User: How does a nanobody grip a patch that is mostly greasy, yet has charged and polar groups scattered through it? The target here is a bacterial DUF2255 domain-containing protein, and the binder is a 120-residue VHH.

Target sequence: MTSNILNIAIDLPKLLIRQAIQPLRLALRKSTTLPDTQQELAELVNHSLKHQIRAGFTHRFIDILFVTVGNRVFCRRYTYGEPSWHSAFLIDPAGQVKLDKTIVTIKAQQPEDMDTIVPAVNQAYADKLKKLGARFMLAGAVEPRAQESTMELILDNQGEKR
Starting binder, the first template: QVQLQESGGGLVQPGGSLRLSCTASESIDNLIYVGWYRQISGKERELVARIFKIFGAEDYSDSVKGRFTITRDNTKNTVYLQMNSLKRGDTAVYYCNARKEEERNTANIWGQGTQVTVSS

Computed backbone of the complex, before any changes:
């Protein structure tokens, strides 16, 4: 029995609540929780193996590689055929990402600070591809056309803002 | 643990074709890549081809580009290596290989190997 509610201690009601609630809350967050903040979205990206994106809400998801710089989430084109997710997001920023089994609503936009953020995004791709053993993909991920395709993904949380 | 089961090796004449299969014990969508290495007698294992989960990207050694094609079938958890225009220098033991990201590190998983012999 892993419940600590019954066992402790000096300020018993408060201590029992903290002891029992914290482990359950962590377990629930790991297994099923949608991100509530941009930081949580970035963390989910970093801990997810399968990354997918779609413009809008009815298209099929396509495979993609997200990278993070701090709490910011980015992606780039790897193929340049049409129709494309990138072209669609330029028309309407609403869409979704799928991170393993979790679907998250986002808006995609070109970064407002493209000139200053692109070098950091390049480095994030280099680090990620090295970790995956996929260095042969790096030239394509950081070539000028790929850099120009950089999109930033911002959590579009329908929840209350207080 | 992920297990890999190879099949399809054998004896073939120069210019011939073979198709190798590698079936994983769990979804290949959970793997960073699945692919093939080979060990030519007296040499170290070398990459032949691998297919990554990201973009379905394919990575080939220079010695097989244009002759070998790697594909995957997610519904069968299987990766195929179509080997065309085989040469005597392709004679080797071919090993299926997969890489899986775990929380602390990555795991490399190897099959038992299948012999491909190109001889007349």

Numbering runs straight along each chain, not by an antibody scheme. On the target, Leu49, Ile64, Leu65, Leu132, Ala134, Phe136 and Met137 supply the grease; His47, Asp63 and Tyr78 add polarity. The structures and binding effects we discuss are plausible, but they are computed predictions, not measurements. The starting binder has no pose the modelling trusts.

First candidate, near the end of CDR3: can you tell me whether p.Ala107Tyr improves or worsens binding to the target?

Advisor: It improves it, by prediction, and the swap joins the template. The contacts don't say why: Ala107 had no reliable placement, and Tyr107 makes no lasting contact with the target. The benefit is predicted, but its cause stays open.

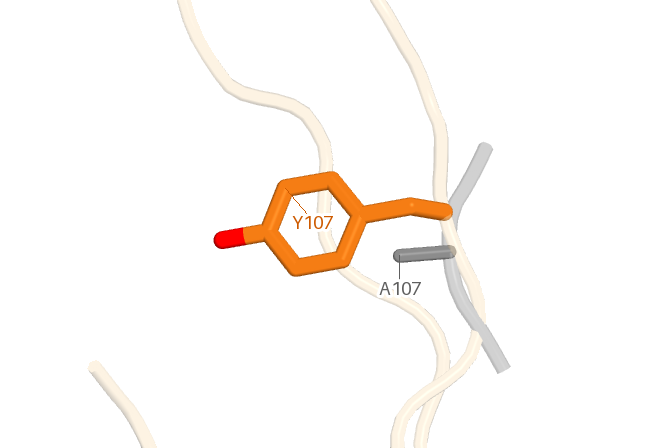
Close-up of p.Ala107Tyr, with the old side chain gray and the new one orange; target residues are blue in these views, but none is close enough to be drawn here. In every panel, a dashed line is a polar contact in that particular model; only those that persist from model to model count as bonds in the text.

User: I wonder if you could help me understand the effect of p.Ile54Ala, in CDR2, on how well the binder recognises the target.

Advisor: Recognition is predicted to suffer badly, so the template stays as it was. Ile54 rests against the target's Leu65; with alanine, the model no longer settles on a binding pose. Alanine is probably too small to fill the space isoleucine occupied. This swap was made alone, so the loss belongs to it.

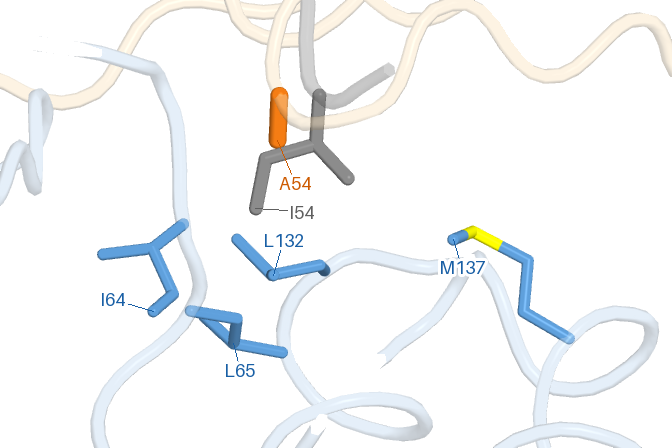
Close-up of p.Ile54Ala, laid onto the earlier design's pose, with target residues Ile64, Leu65, Leu132 and Met137.

User: Hey, p.Arg50Asn with p.Lys53Ala, at the start of CDR2 and within it: good idea or bad idea for binding?

Advisor: Good idea: predicted affinity rises, and both swaps enter the template. That is surprising on paper. Arg50 hydrogen-bonded to the backbone of the target's Gly133, and Asn50 has no lasting contact. Lys53 paired with Asp63 and lay along Lys50, while Ala53 sits against Leu49. Removing a positive charge beside the target's Lys50 may help, but the pair can't be separated.

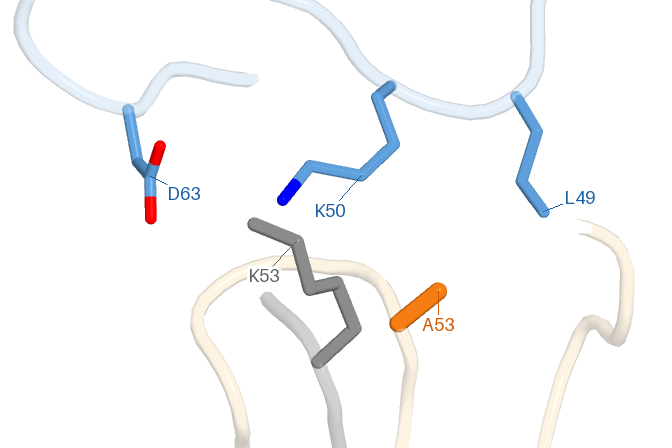
Close-up of p.Lys53Ala, with target residues Leu49, Lys50 and Asp63.

User: Is p.Phe52Met, p.Ile54Phe and p.Arg99Met, two in CDR2 and one in CDR3, something I'd regret ordering, binding-wise?

Advisor: Probably; predicted binding gets much worse, and the template is unchanged. In it, Phe52 covers Gly133, Ala134 and Phe136, Ile54 meets Leu132, and Arg99 hydrogen-bonds to the backbone of Lys131. The candidate has no dependable pose. Methionine can't offer arginine's charge or hydrogen bonds, which may contribute, but the three swaps share the blame.

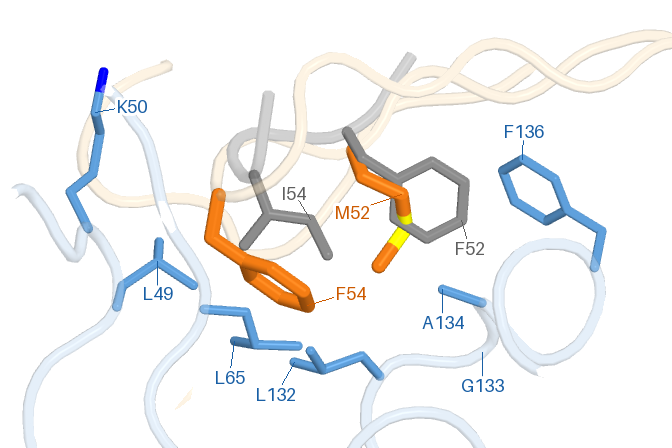
Close-up of p.Phe52Met and p.Ile54Phe, laid onto the earlier design's pose, with target residues Leu49, Lys50, Leu65, Leu132, Gly133, Ala134 and Phe136.

User: Would p.Ala53Pro, p.Ile54Leu and p.Phe55Val, a run along CDR2, make the binder better?

Advisor: Probably not; it is predicted to be worse, and the template holds. The binder shifts on the target. Phe55 touched Asp63, Ile64, Leu65, Tyr78 and Met137; Val55 keeps only the last two, perhaps because it is smaller. Pro53 trades Leu49 for loose contact with Lys50 and Asp63, and Leu54 trades Leu132 for Leu49. Phe52 leaves Gly133 and Ala134 for Met137, and Ala57 loses Met137. Tyr33 reaching Phe136, and Arg99 bonding to Leu132's backbone, don't make up the difference.

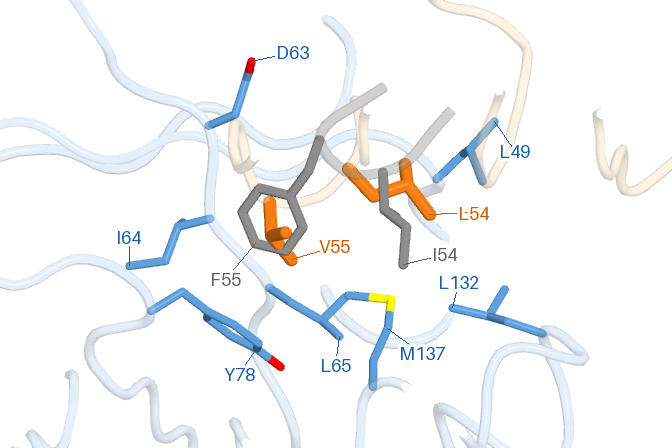
Close-up of p.Phe55Val and p.Ile54Leu, with target residues Leu49, Asp63, Ile64, Leu65, Tyr78, Leu132 and Met137.

User: Can you tell me whether p.Ile32Met in CDR1 plus p.Phe55Asp in CDR2 improves or worsens binding to the target?

Advisor: It worsens it sharply, by prediction, and the template stays. Ile32 had been against Leu132, and Phe55 in its broad, mostly greasy contact. Neither replacement has a trustworthy placement. A negative charge at 55, facing nonpolar residues and the target's own Asp63, is a likely problem, though Met32 came along with it.

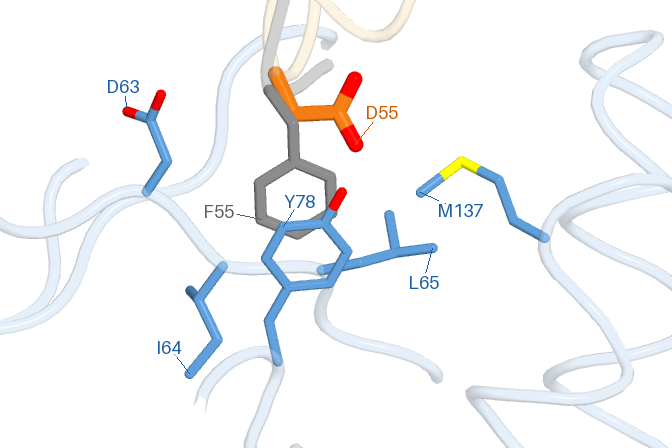
Close-up of p.Phe55Asp, laid onto the earlier design's pose, with target residues Asp63, Ile64, Leu65, Tyr78 and Met137.

User: I wonder if you could help me understand the effect of p.Arg99Ser, in CDR3, on how well the binder recognises the target.

Advisor: Recognition is predicted to suffer severely; the template keeps Arg99. Its side chain hydrogen-bonds to the backbone of Lys131, and with serine the modelled pose falls apart. Serine is probably too short to replace arginine there. As the only swap, it ties the loss to this position.

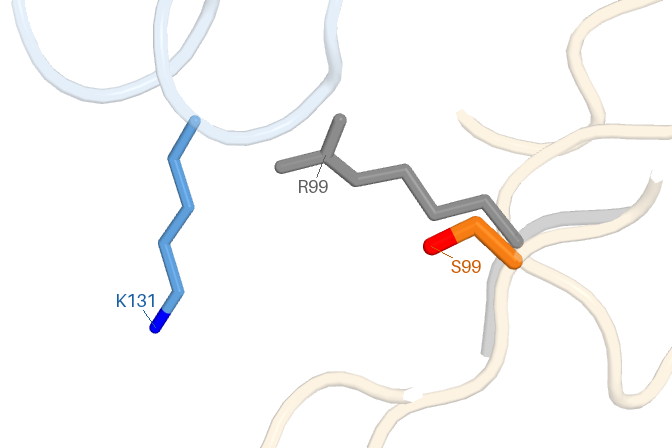
Close-up of p.Arg99Ser, laid onto the earlier design's pose, with target residue Lys131.

User: Hey, p.Ile32Trp in CDR1 with p.Ala53Val, p.Ala57Trp and p.Asp59Val in CDR2: good idea or bad idea for binding?

Advisor: Bad idea; predicted binding drops steeply, and the template is kept. Ile32 contacts Leu132, Ala53 Leu49, Ala57 Met137, and Asp59 Phe136. None of the replacements has a reliable position. Two tryptophans may be too bulky for a close fit, but four swaps together leave the culprit unknown.

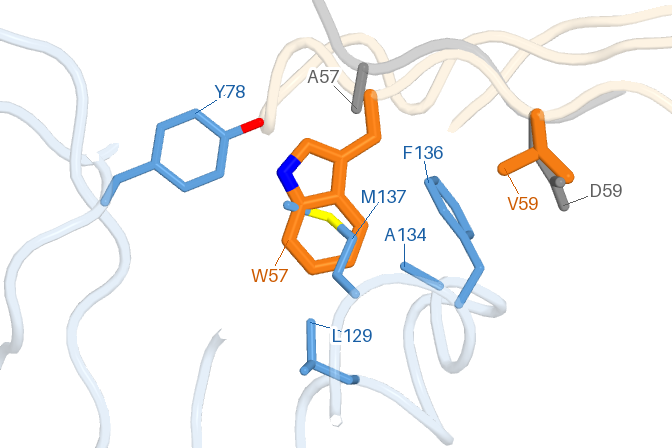
Close-up of p.Ala57Trp and p.Asp59Val, laid onto the earlier design's pose, with target residues Tyr78, Leu129, Ala134, Phe136 and Met137.

User: Is p.Asp29Trp in CDR1, with p.Ala53Asp and p.Phe55Met in CDR2, something I'd regret ordering, binding-wise?

Advisor: Probably; binding is predicted to get much worse, so the template stands. Asp29 only grazes Leu49 and Lys50, whereas Ala53 sits on Leu49 and Phe55 makes the broad contact. The pose is lost. Asp53 puts a charge where a small nonpolar group met leucine, a plausible cost, but not one that can be isolated.

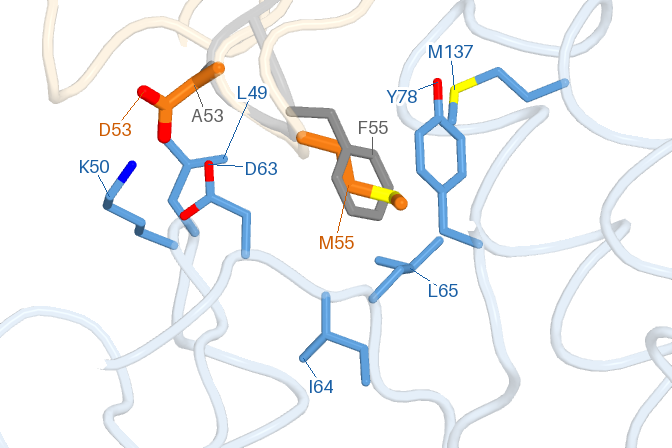
Close-up of p.Phe55Met and p.Ala53Asp, with target residues Leu49, Lys50, Asp63, Ile64, Leu65, Tyr78 and Met137.

User: Would p.Leu31Tyr in CDR1, with p.Ala57Ser and p.Glu58Gly in CDR2, make the binder better?

Advisor: Probably not; it looks far worse in the predictions, and the template is untouched. Leu31 and Glu58 touch Leu49 and Phe136 only lightly; Ala57 has the firmer contact, on Met137. Serine is more polar than alanine, which may suit methionine less, but such modest contacts don't really explain so large a fall.

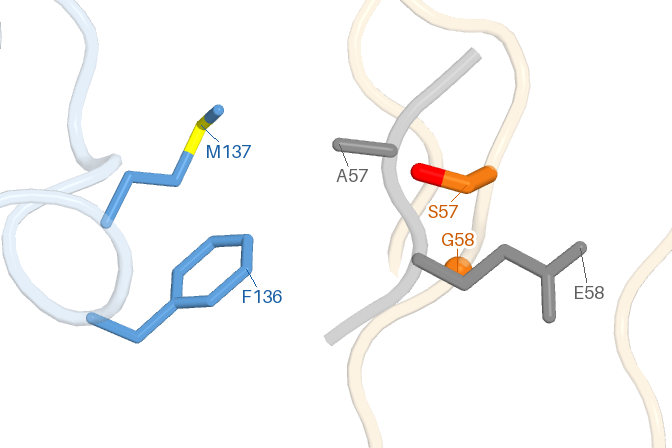
Close-up of p.Ala57Ser and p.Glu58Gly, laid onto the earlier design's pose, with target residues Phe136 and Met137.

User: Can you tell me whether p.Leu31Tyr, p.Phe52Leu, p.Phe55Met and p.Glu101Ile, spread over all three CDRs, improves or worsens binding to the target?

Advisor: It worsens it greatly, by prediction; the template remains. Two broad phenylalanine contacts change at once, and Glu101 gives up its salt bridge with Lys131, which uncharged isoleucine can't form. No convincing pose remains, and the loss can't be divided among the four.

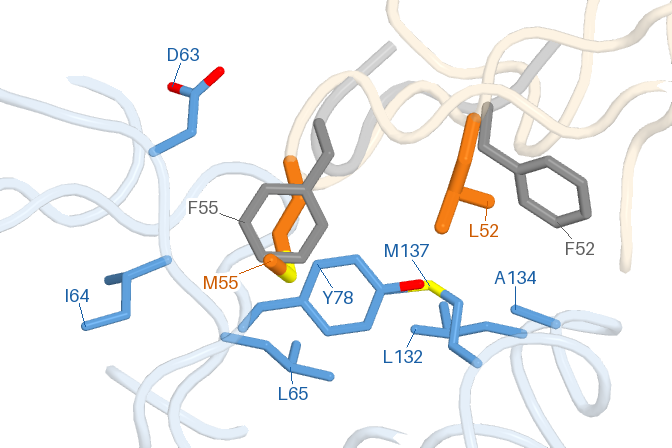
Close-up of p.Phe55Met and p.Phe52Leu, with target residues Asp63, Ile64, Leu65, Tyr78, Leu132, Ala134 and Met137.

User: I wonder if you could help me understand the effect of p.Ile32Leu in CDR1, with p.Ile54Phe, p.Phe55Arg and p.Asp59Gly in CDR2, on how well the binder recognises the target.

Advisor: Recognition is predicted to suffer heavily, and the template doesn't change. Ile32 and Ile54 both meet Leu132, Asp59 meets Phe136, and Phe55 has its wide contact; all of that becomes uncertain. Arginine's charge probably sits poorly among the nonpolar residues around 55, but it isn't tested alone.

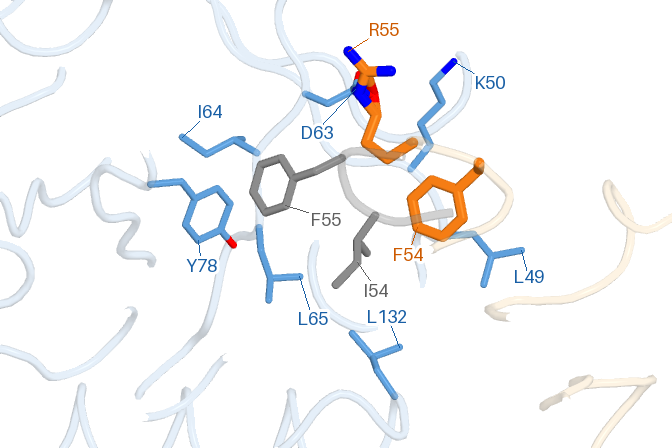
Close-up of p.Phe55Arg and p.Ile54Phe, with target residues Leu49, Lys50, Asp63, Ile64, Leu65, Tyr78 and Leu132.

User: Hey, p.Phe55Leu in CDR2 with p.Glu103Asp and p.Asn105Asp in CDR3: good idea or bad idea for binding?

Advisor: Good idea: predicted affinity rises, and all three swaps join the template. Leu55 keeps Asp63, Ile64, Tyr78 and Met137, losing only Leu65, plausibly because it is still nonpolar and fairly large. Asp29 also gains a salt bridge with Lys50. Positions 103 and 105 have no lasting contact before or after, so their share is unknown.

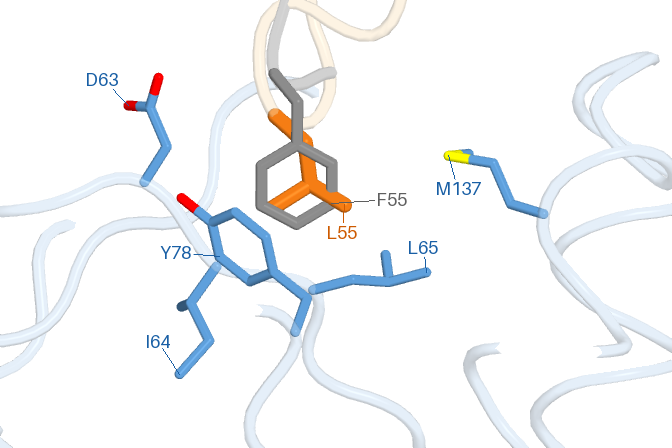
Close-up of p.Phe55Leu, with target residues Asp63, Ile64, Leu65, Tyr78 and Met137.

User: Is p.Ala53Val in CDR2 plus p.Glu101Tyr in CDR3 something I'd regret ordering, binding-wise?

Advisor: Probably; predicted binding gets much worse, and the template stays. Val53 loses Leu49. Tyr101 takes up Leu49 but, being uncharged, can't keep the salt bridge with Lys131, a likely cost. Asp29's bridge to Lys50 goes too, as do Phe52's contact with Gly133 and Ile54's with Leu65. Tyr33 gains Phe136 and Gly133, including a hydrogen bond to the latter's backbone, yet the prediction still falls.

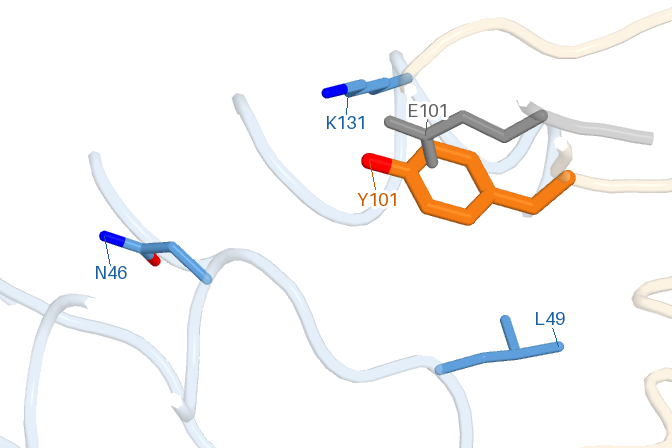
Close-up of p.Glu101Tyr, with target residues Asn46, Leu49 and Lys131.

User: Would p.Asp29Asn and p.Leu31Ile in CDR1, with p.Ile54Val and p.Gly56Ser in CDR2, make the binder better?

Advisor: Probably not; it looks far worse in the predictions, and the template is retained. The pose moves. Asn29 has no charge to pair with Lys50, and Val54, smaller than isoleucine, loses Leu132 and only skims Leu49, Asp63, Ile64 and Leu65. That looser fit may matter. Positions 31 and 56 stay marginal, and Arg104's new contact with His47 doesn't rescue the candidate.

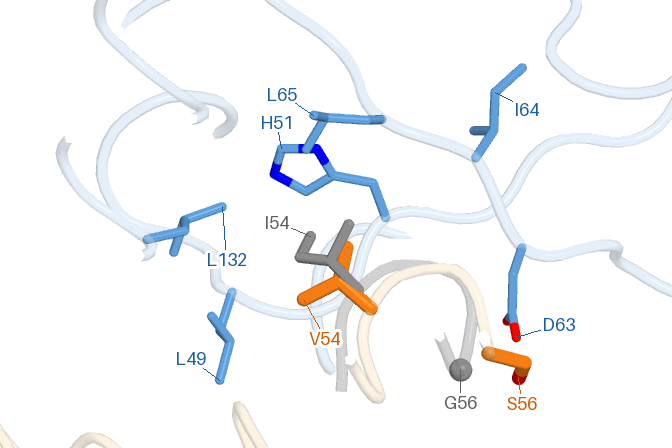
Close-up of p.Ile54Val and p.Gly56Ser, with target residues Leu49, His51, Asp63, Ile64, Leu65 and Leu132.

User: Can you tell me whether p.Tyr33Phe in CDR1, with p.Lys100Ile, p.Glu102Val and p.Thr106Val in CDR3, improves or worsens binding to the target?

Advisor: It improves it, by prediction, and all four swaps enter the template. Tyr33 only brushed Leu132; Phe33 lies against Gly133, Ala134 and Phe136, perhaps helped by losing a polar hydroxyl. The pose shifts: Phe52 gives up Gly133 but gains Leu132 and Met137, and Ile54 exchanges Leu65 for Leu49. Asp29's salt bridge disappears. The CDR3 swaps make no lasting contact, but their effect can't be excluded.

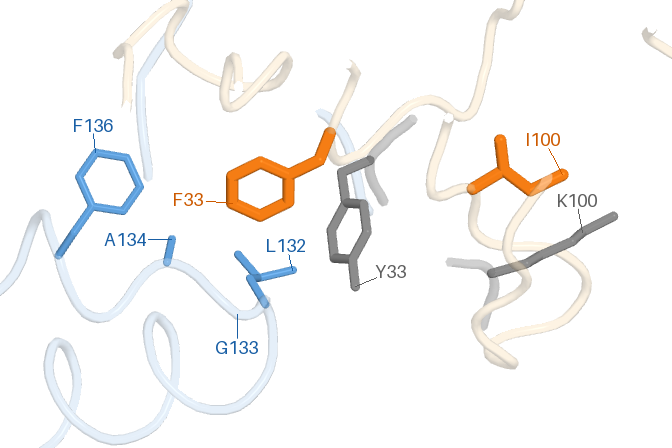
Close-up of p.Tyr33Phe and p.Lys100Ile, with target residues Leu132, Gly133, Ala134 and Phe136.

User: Which design is best overall, and what does this target want from a binder?

Advisor: The template after that candidate is the best overall, predicted to be far better than the start, with a confident modelled interface.

Best design: QVQLQESGGGLVQPGGSLRLSCTASESIDNLIFVGWYRQISGKERELVANIFAILGAEDYSDSVKGRFTITRDNTKNTVYLQMNSLKRGDTAVYYCNARIEVDRDVYNIWGQGTQVTVSS

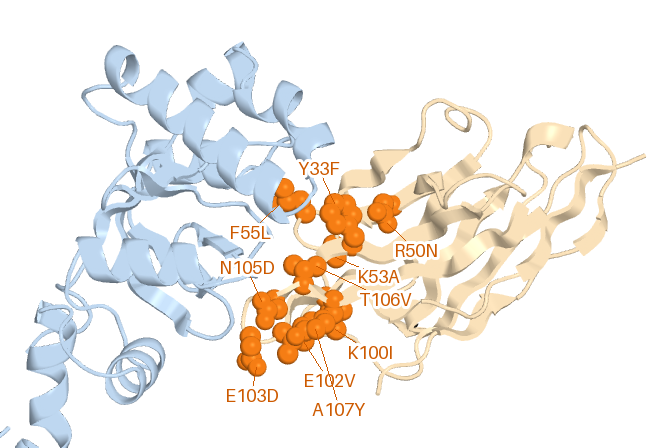
The whole final complex, target pale blue and binder pale orange, with side chains that differ from the start as orange spheres.

The predictions favor a nonpolar core built from CDR1 and CDR2. Position 54 wants isoleucine: alanine fails alone, and leucine, valine and phenylalanine fall in company. Position 55 wants a sizeable nonpolar side chain. Phenylalanine and leucine both serve; valine, methionine, aspartate and arginine sit in losing combinations, so avoid charge there, with some doubt. Keep phenylalanine at 52 and 33, the latter supported only by a joint swap, and isoleucine at 32.

Keep alanine at 53 and 57; larger or more polar replacements appear only in losing sets. Asp59, against Phe136, is also best left alone.

In CDR3, keep Arg99, whose loss alone is predicted to be severe, and Glu101, whose replacements fall only in company. Tyr107 helps alone for reasons the contacts don't show. Arg104 meets His47 in the best design but is never varied. Don't chase every polar contact: the best design lacks the Asp29–Lys50 and Lys53–Asp63 salt bridges.